# A nanobody against the helical face of an Echinococcus dynein light chain

A histidine sits in the midst of this binding site, with acidic side chains on either side and a pair of leucines a turn further along its helix. The site belongs to dynein light chain type 1 2 from Echinococcus, and the binder was a 119-residue nanobody. Every structure and every effect on binding described here is a computed best guess, and none was measured.

Target sequence: MSNNERFEWKLNDFDMGIKDIVIEALSINDDKLRIAEHIKEHADLLYGGPHHCIVGKDFYGVGTQEKWMQCRMGDLKVYLYKSPRWSS

Starting nanobody: QVQLVESGGGLVQAGGSLRLSCAASGIISSFNQMGWYRQAPGKERELVAGINIRFDRTYYADSVKGRFTISRDNAKNTVYLQMNSLKPEDTAVYYCAAIRSSPRLQAYWGQGTQVTVSS

The two are predicted to dock like this:
């Protein structure tokens, strides 16, 4: 079974580029903090920040942001969202 | 040190086409991603099109799907953006970017090339 077939995705206002970033993060990092950092930093670069990323197994997240994604692979969960940028 | 040089920008009438080129001084297969971004006056920079080198997958902003095509030529270390059916709303400075993800995130940007679409 391919890695793509084992992922469950929910996206709101994200494109296919974010899926590849998440898959890359999971494939080259085994530390949840490094996975979250990878996803957040690349999302900031690709889409403009700030983004925030939570990675873990036993969490729920609720927010009011319109740009977000959720990903599940087995017990591992990823939640990524964008917040408004403070401007001068 | 990686250098990216954009070319191909200019003035074009609505409905016209342009092809942007981004020549890299390094081997493009060593990057994780390359892409095109644009910034119009008074607006934030936005992703236009990207290619994930590792997965050989392309992706596009909704506003350009079906009109723009990103491609690459590894032998020439060049990434292209073919822009068809151009609209005045596509007017912006277009930037090429390359991303190397390991050992840590590094981003390389070109100087930008102006694209102006007149109606």
């Amino acid at each position: 079974m391919s890695n793509n077939e084992r992922f469950e995705w929910k996206l709101n206002d994200f494109d296919m580029g974010i899926k590849d970033i998440v898959i890359e993060a999971l494939s080259i990092n085994d530390d949840k903090l490094r996975i979250a950092e990878h996803i957040k930093e690349h999302a900031d670069l690709l889409y403009g920040g700030p983004h925030h990323c939570i990675v873990g197994k036993d969490f729920y997240g609720v927010g009011t942001q319109e740009k977000w994604m959720q990903c599940r692979m087995g017990d591992l969960k990823v939640y990524l969202y964008k917040s408004p940028r403070w401007s001068s | 040190q990686v250098q990216l040089v954009e070319s191909g920008g200019g003035l074009v009438q609505a409905g016209g086409s342009l092809r942007l080129s981004c020549a890299a001084s390094g081997i493009i297969s060593s990057f994780n991603q390359m892409g095109w971004y644009r910034q119009a006056p008074g607006k934030e920079r936005e992703l236009v099109a990207g290619i994930n080198i590792r997965f050989d997958r392309t992706y596009y902003a909704d506003s350009v799907k079906g009109r723009f095509t990103i491609s690459r030529d590894n032998a020439k270390n060049t990434v292209y953006l073919q822009m068809n059916s151009l609209k005045p709303e596509d007017t912006a400075v277009y930037y090429c970017a390359a991303i190397r993800s390991s050992p840590r995130l590094q981003a390389y940007w070109g100087q930008g090339t102006q694209v102006t679409v007149s109606s």

Both chains are numbered sequentially, without an antibody numbering scheme. In the starting model, the nanobody's CDR2 lay along the target helix carrying D20, E24 and S27, while CDR3 met a second helix at E41, H42 and L45. Each variant added mutations to the best design so far, called the reference, and was compared with it.

## CDR2 and the CDR3 loop

With N52D+L105I applied, predicted binding was greatly reduced. In CDR2, the binder's N52 had rested on the target's D20 and hydrogen-bonded to E24, while L105 in CDR3 had lain against the target's E41, H42 and L45. The variant had no reliable pose. An aspartate between two carboxylates would plausibly be repelled, though this pair alone could not assign blame.

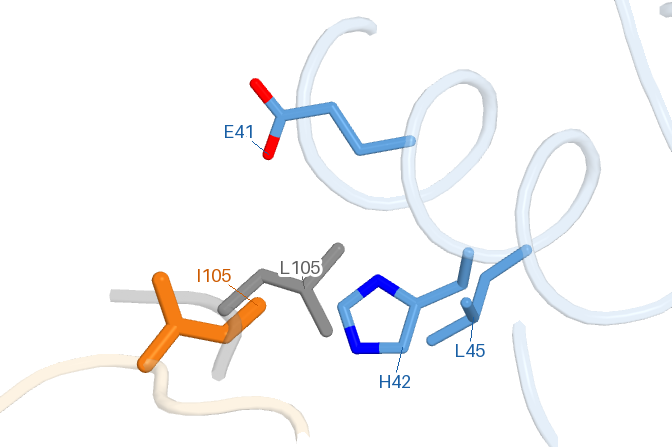
L105I laid onto the earlier pose near target E41, H42 and L45, with the old side chain gray, the new one orange and target residues blue. Only one of the repeated predictions is pictured each time, with dashes for its possible hydrogen bonds; the description keeps to bonds found in a majority of the models.

F55D+L105F was flagged for a possible large loss of affinity. The binder's F55, in CDR2, had covered the target's D20, I23 and E24, and the model could not place the variant with confidence. Aspartate probably brought unwelcome charge to that acidic surface, and the bulky ring at binder position 105 may also have fitted poorly.

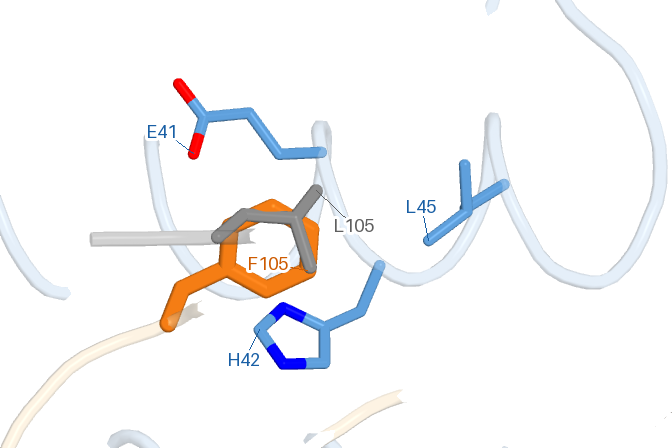
L105F beside target E41, H42 and L45.

R54N+Y59H, both in CDR2, was predicted to be strongly unfavorable. The binder's R54 had hydrogen-bonded to the target's S27, and its Y59 had sat over the target's G17. No dependable pose emerged. The pair removed a positive charge and shrank a ring, and either could have mattered.

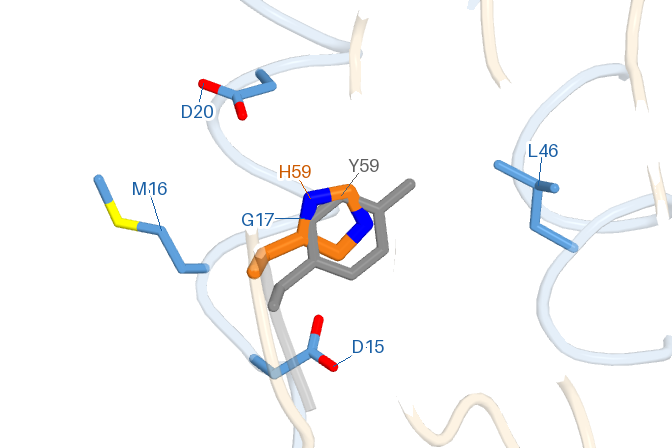
Y59H with target D15, M16, G17, D20 and L46.

## CDR1 and the space between the helices

In this model, Q33H+L105I appeared to leave binding about the same, so the starting design remained the reference. In CDR1, the binder's Q33 had only grazed the target's I21, E24 and L46, whereas histidine hydrogen-bonded to E24. The binder's I105 kept the leucine's partners. That apparent tolerance made N52D the likelier culprit in the first variant.

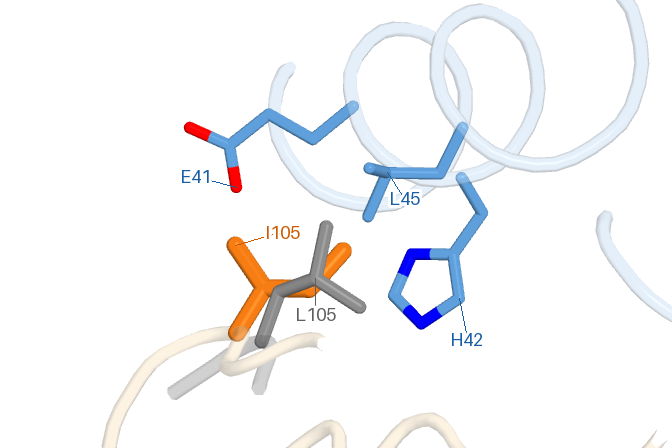
L105I against target E41, H42 and L45.

The predicted change in binding for Q33R+I99A was an increase, and this became the reference. The binder's R33 reached both target helices, forming a salt bridge with E24, lying against I21 and H42, and hydrogen-bonding to H42. In CDR3, alanine at position 99 gave up most of the isoleucine's contact with the target's L45. The binder's N32 also engaged the target's E24 and H42, while its N52 let go of D20 and E24. A long, positive side chain seems well suited to this acidic spot, but the two mutations were not tested separately.

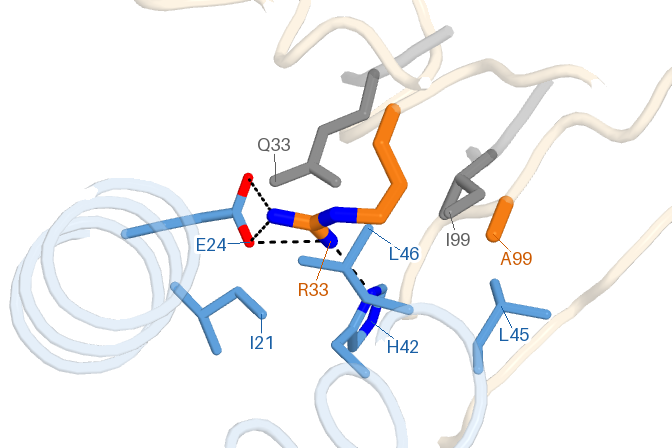
Q33R+I99A among target I21, E24, H42, L45 and L46.

With M34V+L105V applied, binding was presumably enhanced, and both mutations were carried forward. Binder position 34, in CDR1, had no lasting target contact with either side chain. The binder's V105 lost the leucine's backbone hydrogen bond to the target's E41, but stayed against E41 and H42 and added E37. The binder's N52 also regained its bond to the target's E24. The smaller valine may have seated CDR3 better, or M34V may have acted indirectly.

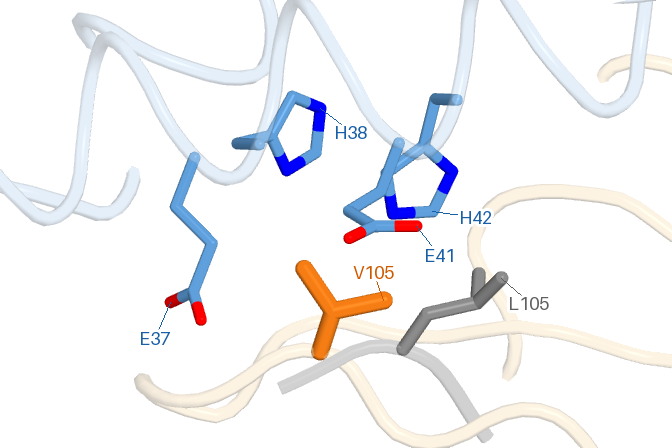
L105V with target E37, H38, E41 and H42.

N32D+R104E raised a flag for a possible steep drop in affinity. The binder's N32, in CDR1, had leaned on the target's H42. Its R104, in CDR3, had formed a salt bridge with the target's E37, albeit close to the like-charged R34. The variant could not be placed reliably, perhaps because two new acids faced an already acidic site.

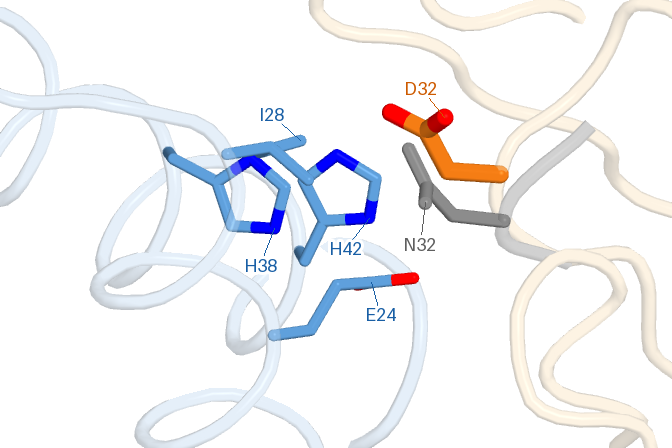
N32D near target E24, I28, H38 and H42.

## Around the rim of the interface

Y59S was expected to be highly unfavorable for binding. In this reference, the binder's Y59 lay across the target's G17 and L46 and hydrogen-bonded to D20, while serine merely brushed L46. Glycine has no side chain and leaves a flat patch of helix exposed, which a ring can cover and serine presumably cannot.

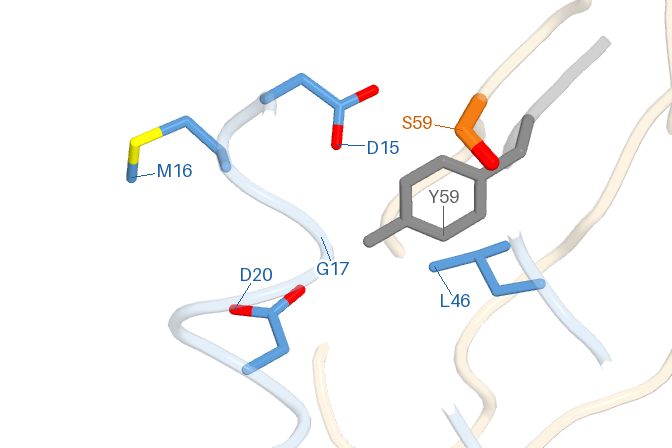
Y59S with target D15, M16, G17, D20 and L46.

In the model, R33L+R100K left the nanobody much worse at binding. Leucine at binder position 33 found the target's H42, L45 and L46, but gave up the arginine's salt bridge to E24 and hydrogen bond to H42. Binder position 100, in CDR3, hardly reached the target's H42 as either arginine or lysine. The loss therefore probably arose at position 33, where hydrophobic contact seemed a poor substitute for charge.

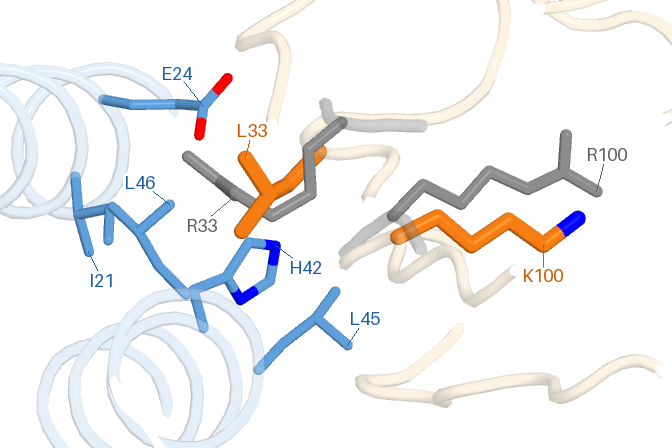
R33L+R100K near target I21, E24, H42, L45 and L46.

For P103Y, the computed change in binding was a large decrease. The binder's P103, in CDR3, had only skimmed the target's N29 and R34. Tyrosine settled against R34 and made a backbone-to-backbone hydrogen bond with the target's H38, but the binder's N32 and S101 lost contacts with the target's histidines. Proline restricts the backbone, so it may have held the loop in a useful shape.

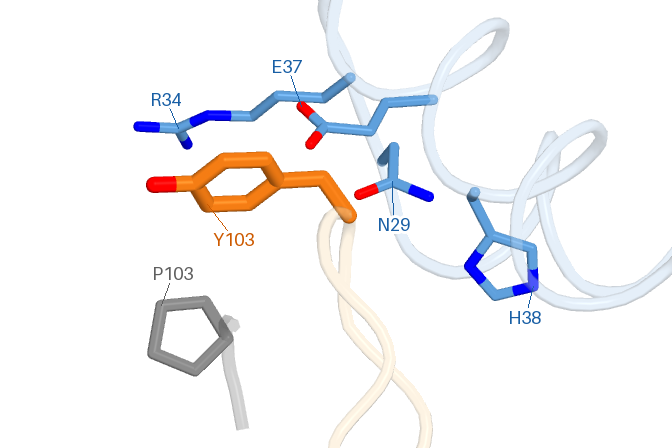
P103Y near target N29, R34, E37 and H38, with the old binder laid onto the new pose.

With N32S+Y59W applied, predicted binding fell sharply. The binder's S32 lost the asparagine's contact with the target's H42 and scarcely met E24. Its W59 still covered the target's G17 and L46 and added D15, but lacked the tyrosine's hydrogen bond to D20. The binder's N52 also lost its bond to the target's E24. A larger ring may have unsettled CDR2, though N32S could share the blame.

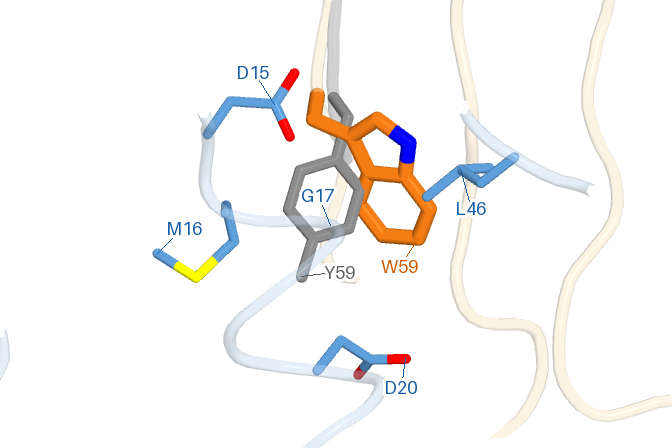
Y59W near target D15, G17, D20 and L46, with the old binder laid onto the new pose.

## The acidic helix and the leucine pair

N52R was flagged for a possible major loss of affinity. The binder's N52 had hydrogen-bonded to the target's E24, and with arginine there the model found no trustworthy pose. Positive charge alone was evidently insufficient. Together with N52D, this suggested a position suited to a compact, neutral hydrogen-bond donor.

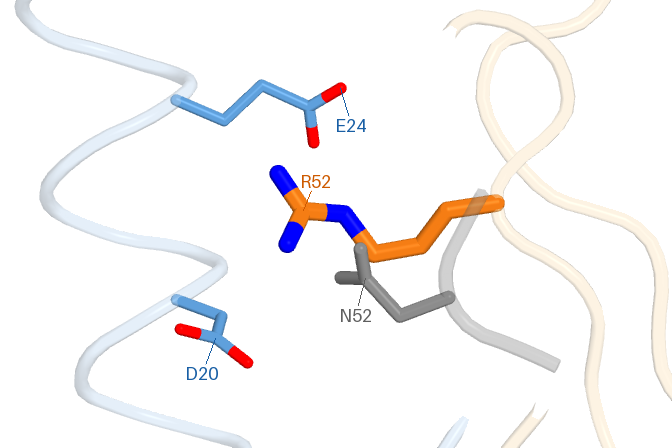
N52R beside target D20 and E24.

R33Q+F55Y was predicted to be very unfavorable. It removed the binder arginine that bridged the target's E24 and H42, and added a hydroxyl to the binder ring lying on the target's D20 and I23. No convincing pose remained. The lost salt bridge was a plausible cause, although the starting design had docked with glutamine there, so the context probably mattered too.

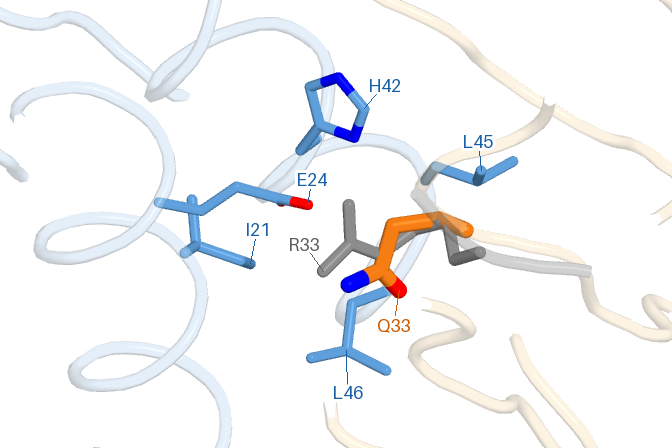
R33Q with target I21, E24, H42, L45 and L46.

In this model, A99I appeared to make the nanobody better at binding, and it became the reference. The binder's A99 had made only glancing contact with the target's H42 and L45, whereas the restored isoleucine nestled against L45 and L46, a natural hydrophobic match. The pose shifted too. The binder's R33 left the target's H42 and gained a salt bridge with D20, while framework residues Y37 and E44 met the target's L46 and K67, respectively. In hindsight, Q33R had probably driven the earlier gain from Q33R+I99A.

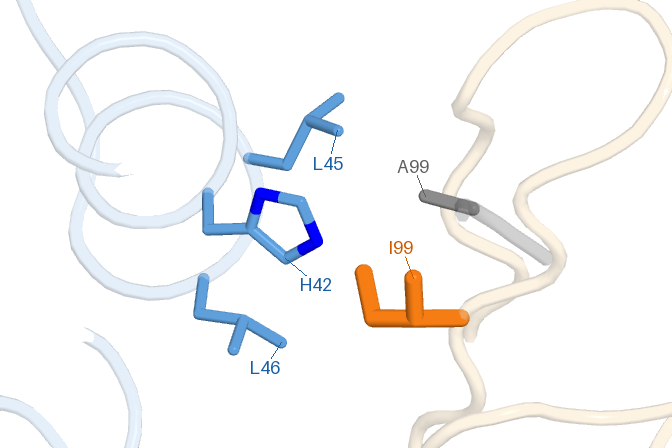
A99I beside target H42, L45 and L46.

The predicted change for R54G+R57H, both in CDR2, was a large decrease in binding. In the new reference, the binder's R54 formed a salt bridge with the target's E24 and rested on I28, and its R57 paired with the target's D20. Glycine kept no stable contact, and histidine offered D20 a hydrogen bond and some packing. The pose moved, and the binder's R33 also lost its bridge to the target's D20. Removing two positive charges likely weakened the hold on this helix.

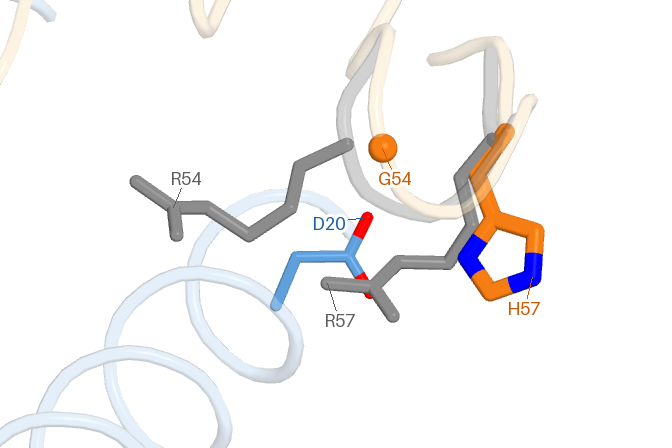
R54G+R57H near target D20, with the old binder laid onto the new pose.

With Y59K applied, binding was presumably far weaker. The binder's Y59 had spread over the target's M16, G17 and D20. Lysine instead formed a salt bridge with the target's D15 and touched its Y47, and the pose shifted, breaking the bridge from binder R33 to target D20. As with serine, losing the flat ring seemed costly, even with a new charge pair.

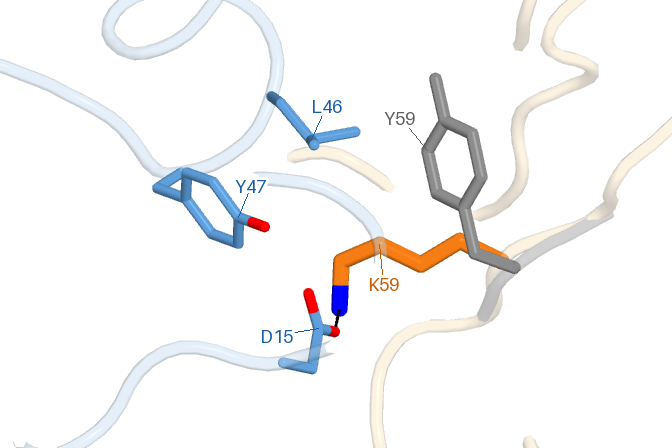
Y59K near target D15, L46 and Y47, with the old binder laid onto the new pose.

N52S+A107V drew a flag for a possible affinity loss. The binder's N52 had hydrogen-bonded to both D20 and E24 on the target, and serine hardly reached either. In CDR3, the binder's A107 had touched the target's L45, but valine made no consistent contact as the pose moved. Serine was probably too short to stand in for the amide, though the two effects could not be separated.

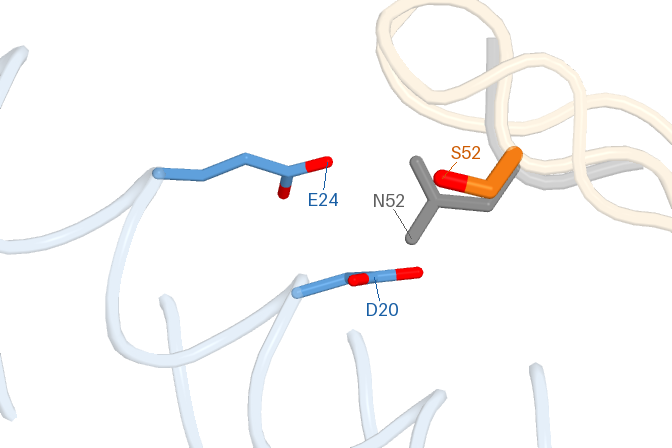
N52S near target D20 and E24, with the old binder laid onto the new pose.

F55Y+Y59F was modelled as unfavorable for binding. The binder's F55 had lain on the target's E24, S27 and I28, and tyrosine kept only E24. The binder's F59 retained the tyrosine's contacts with the target's M16, G17 and D20. This pointed toward position 55, although the missing hydroxyl at 59 may also have counted.

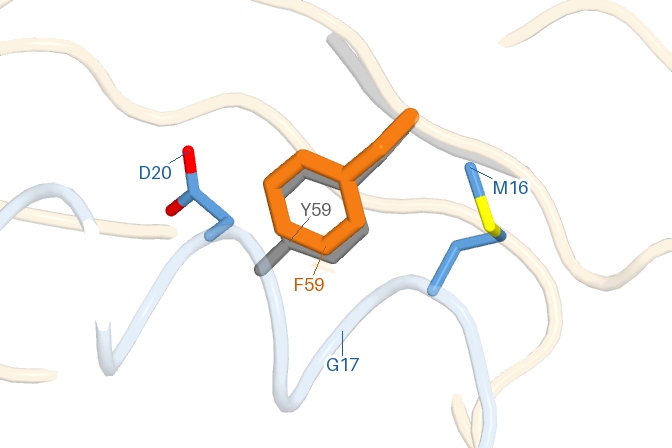
Y59F over target M16, G17 and D20.

## The whole interface

The best design was the reference reached with A99I. It differed from the start by Q33R+M34V+L105V, was predicted to bind far better, and had a confidently modelled interface.

Final nanobody: QVQLVESGGGLVQAGGSLRLSCAASGIISSFNRVGWYRQAPGKERELVAGINIRFDRTYYADSVKGRFTISRDNAKNTVYLQMNSLKPEDTAVYYCAAIRSSPRVQAYWGQGTQVTVSS

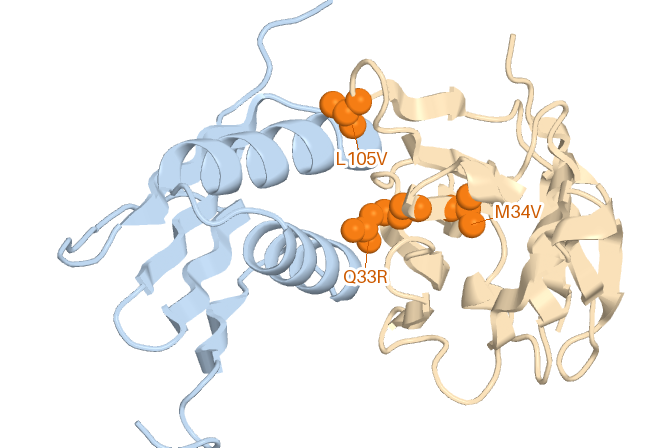
The final complex, with the target pale blue, the binder pale orange and the side chains that differ from the start as orange spheres.

The predictions favored positive charge facing the target's D20 and E24, supplied by the binder's R33, R54 and R57, with a neutral asparagine at 52 hydrogen-bonding to both acids. Beside them, they favored two aromatic rings: the binder's Y59 over the target's G17, and its F55 against E24, S27 and I28.

On the target's second helix, the predictions favored hydrophobic contact with L45 and L46. The binder supplied this through isoleucine at 99, compact valine and alanine at 105 and 107, and the framework's Y37 and W109.

They argued against adding acids to these loops, stripping out the arginines that meet the acidic helix, or replacing the binder's Y59, though much of that evidence came from paired mutations. Single mutations also showed that a tempting charge or an extra contact could cost predicted affinity: arginine at binder position 52, lysine at 59 and tyrosine in place of the proline at 103 were all best avoided.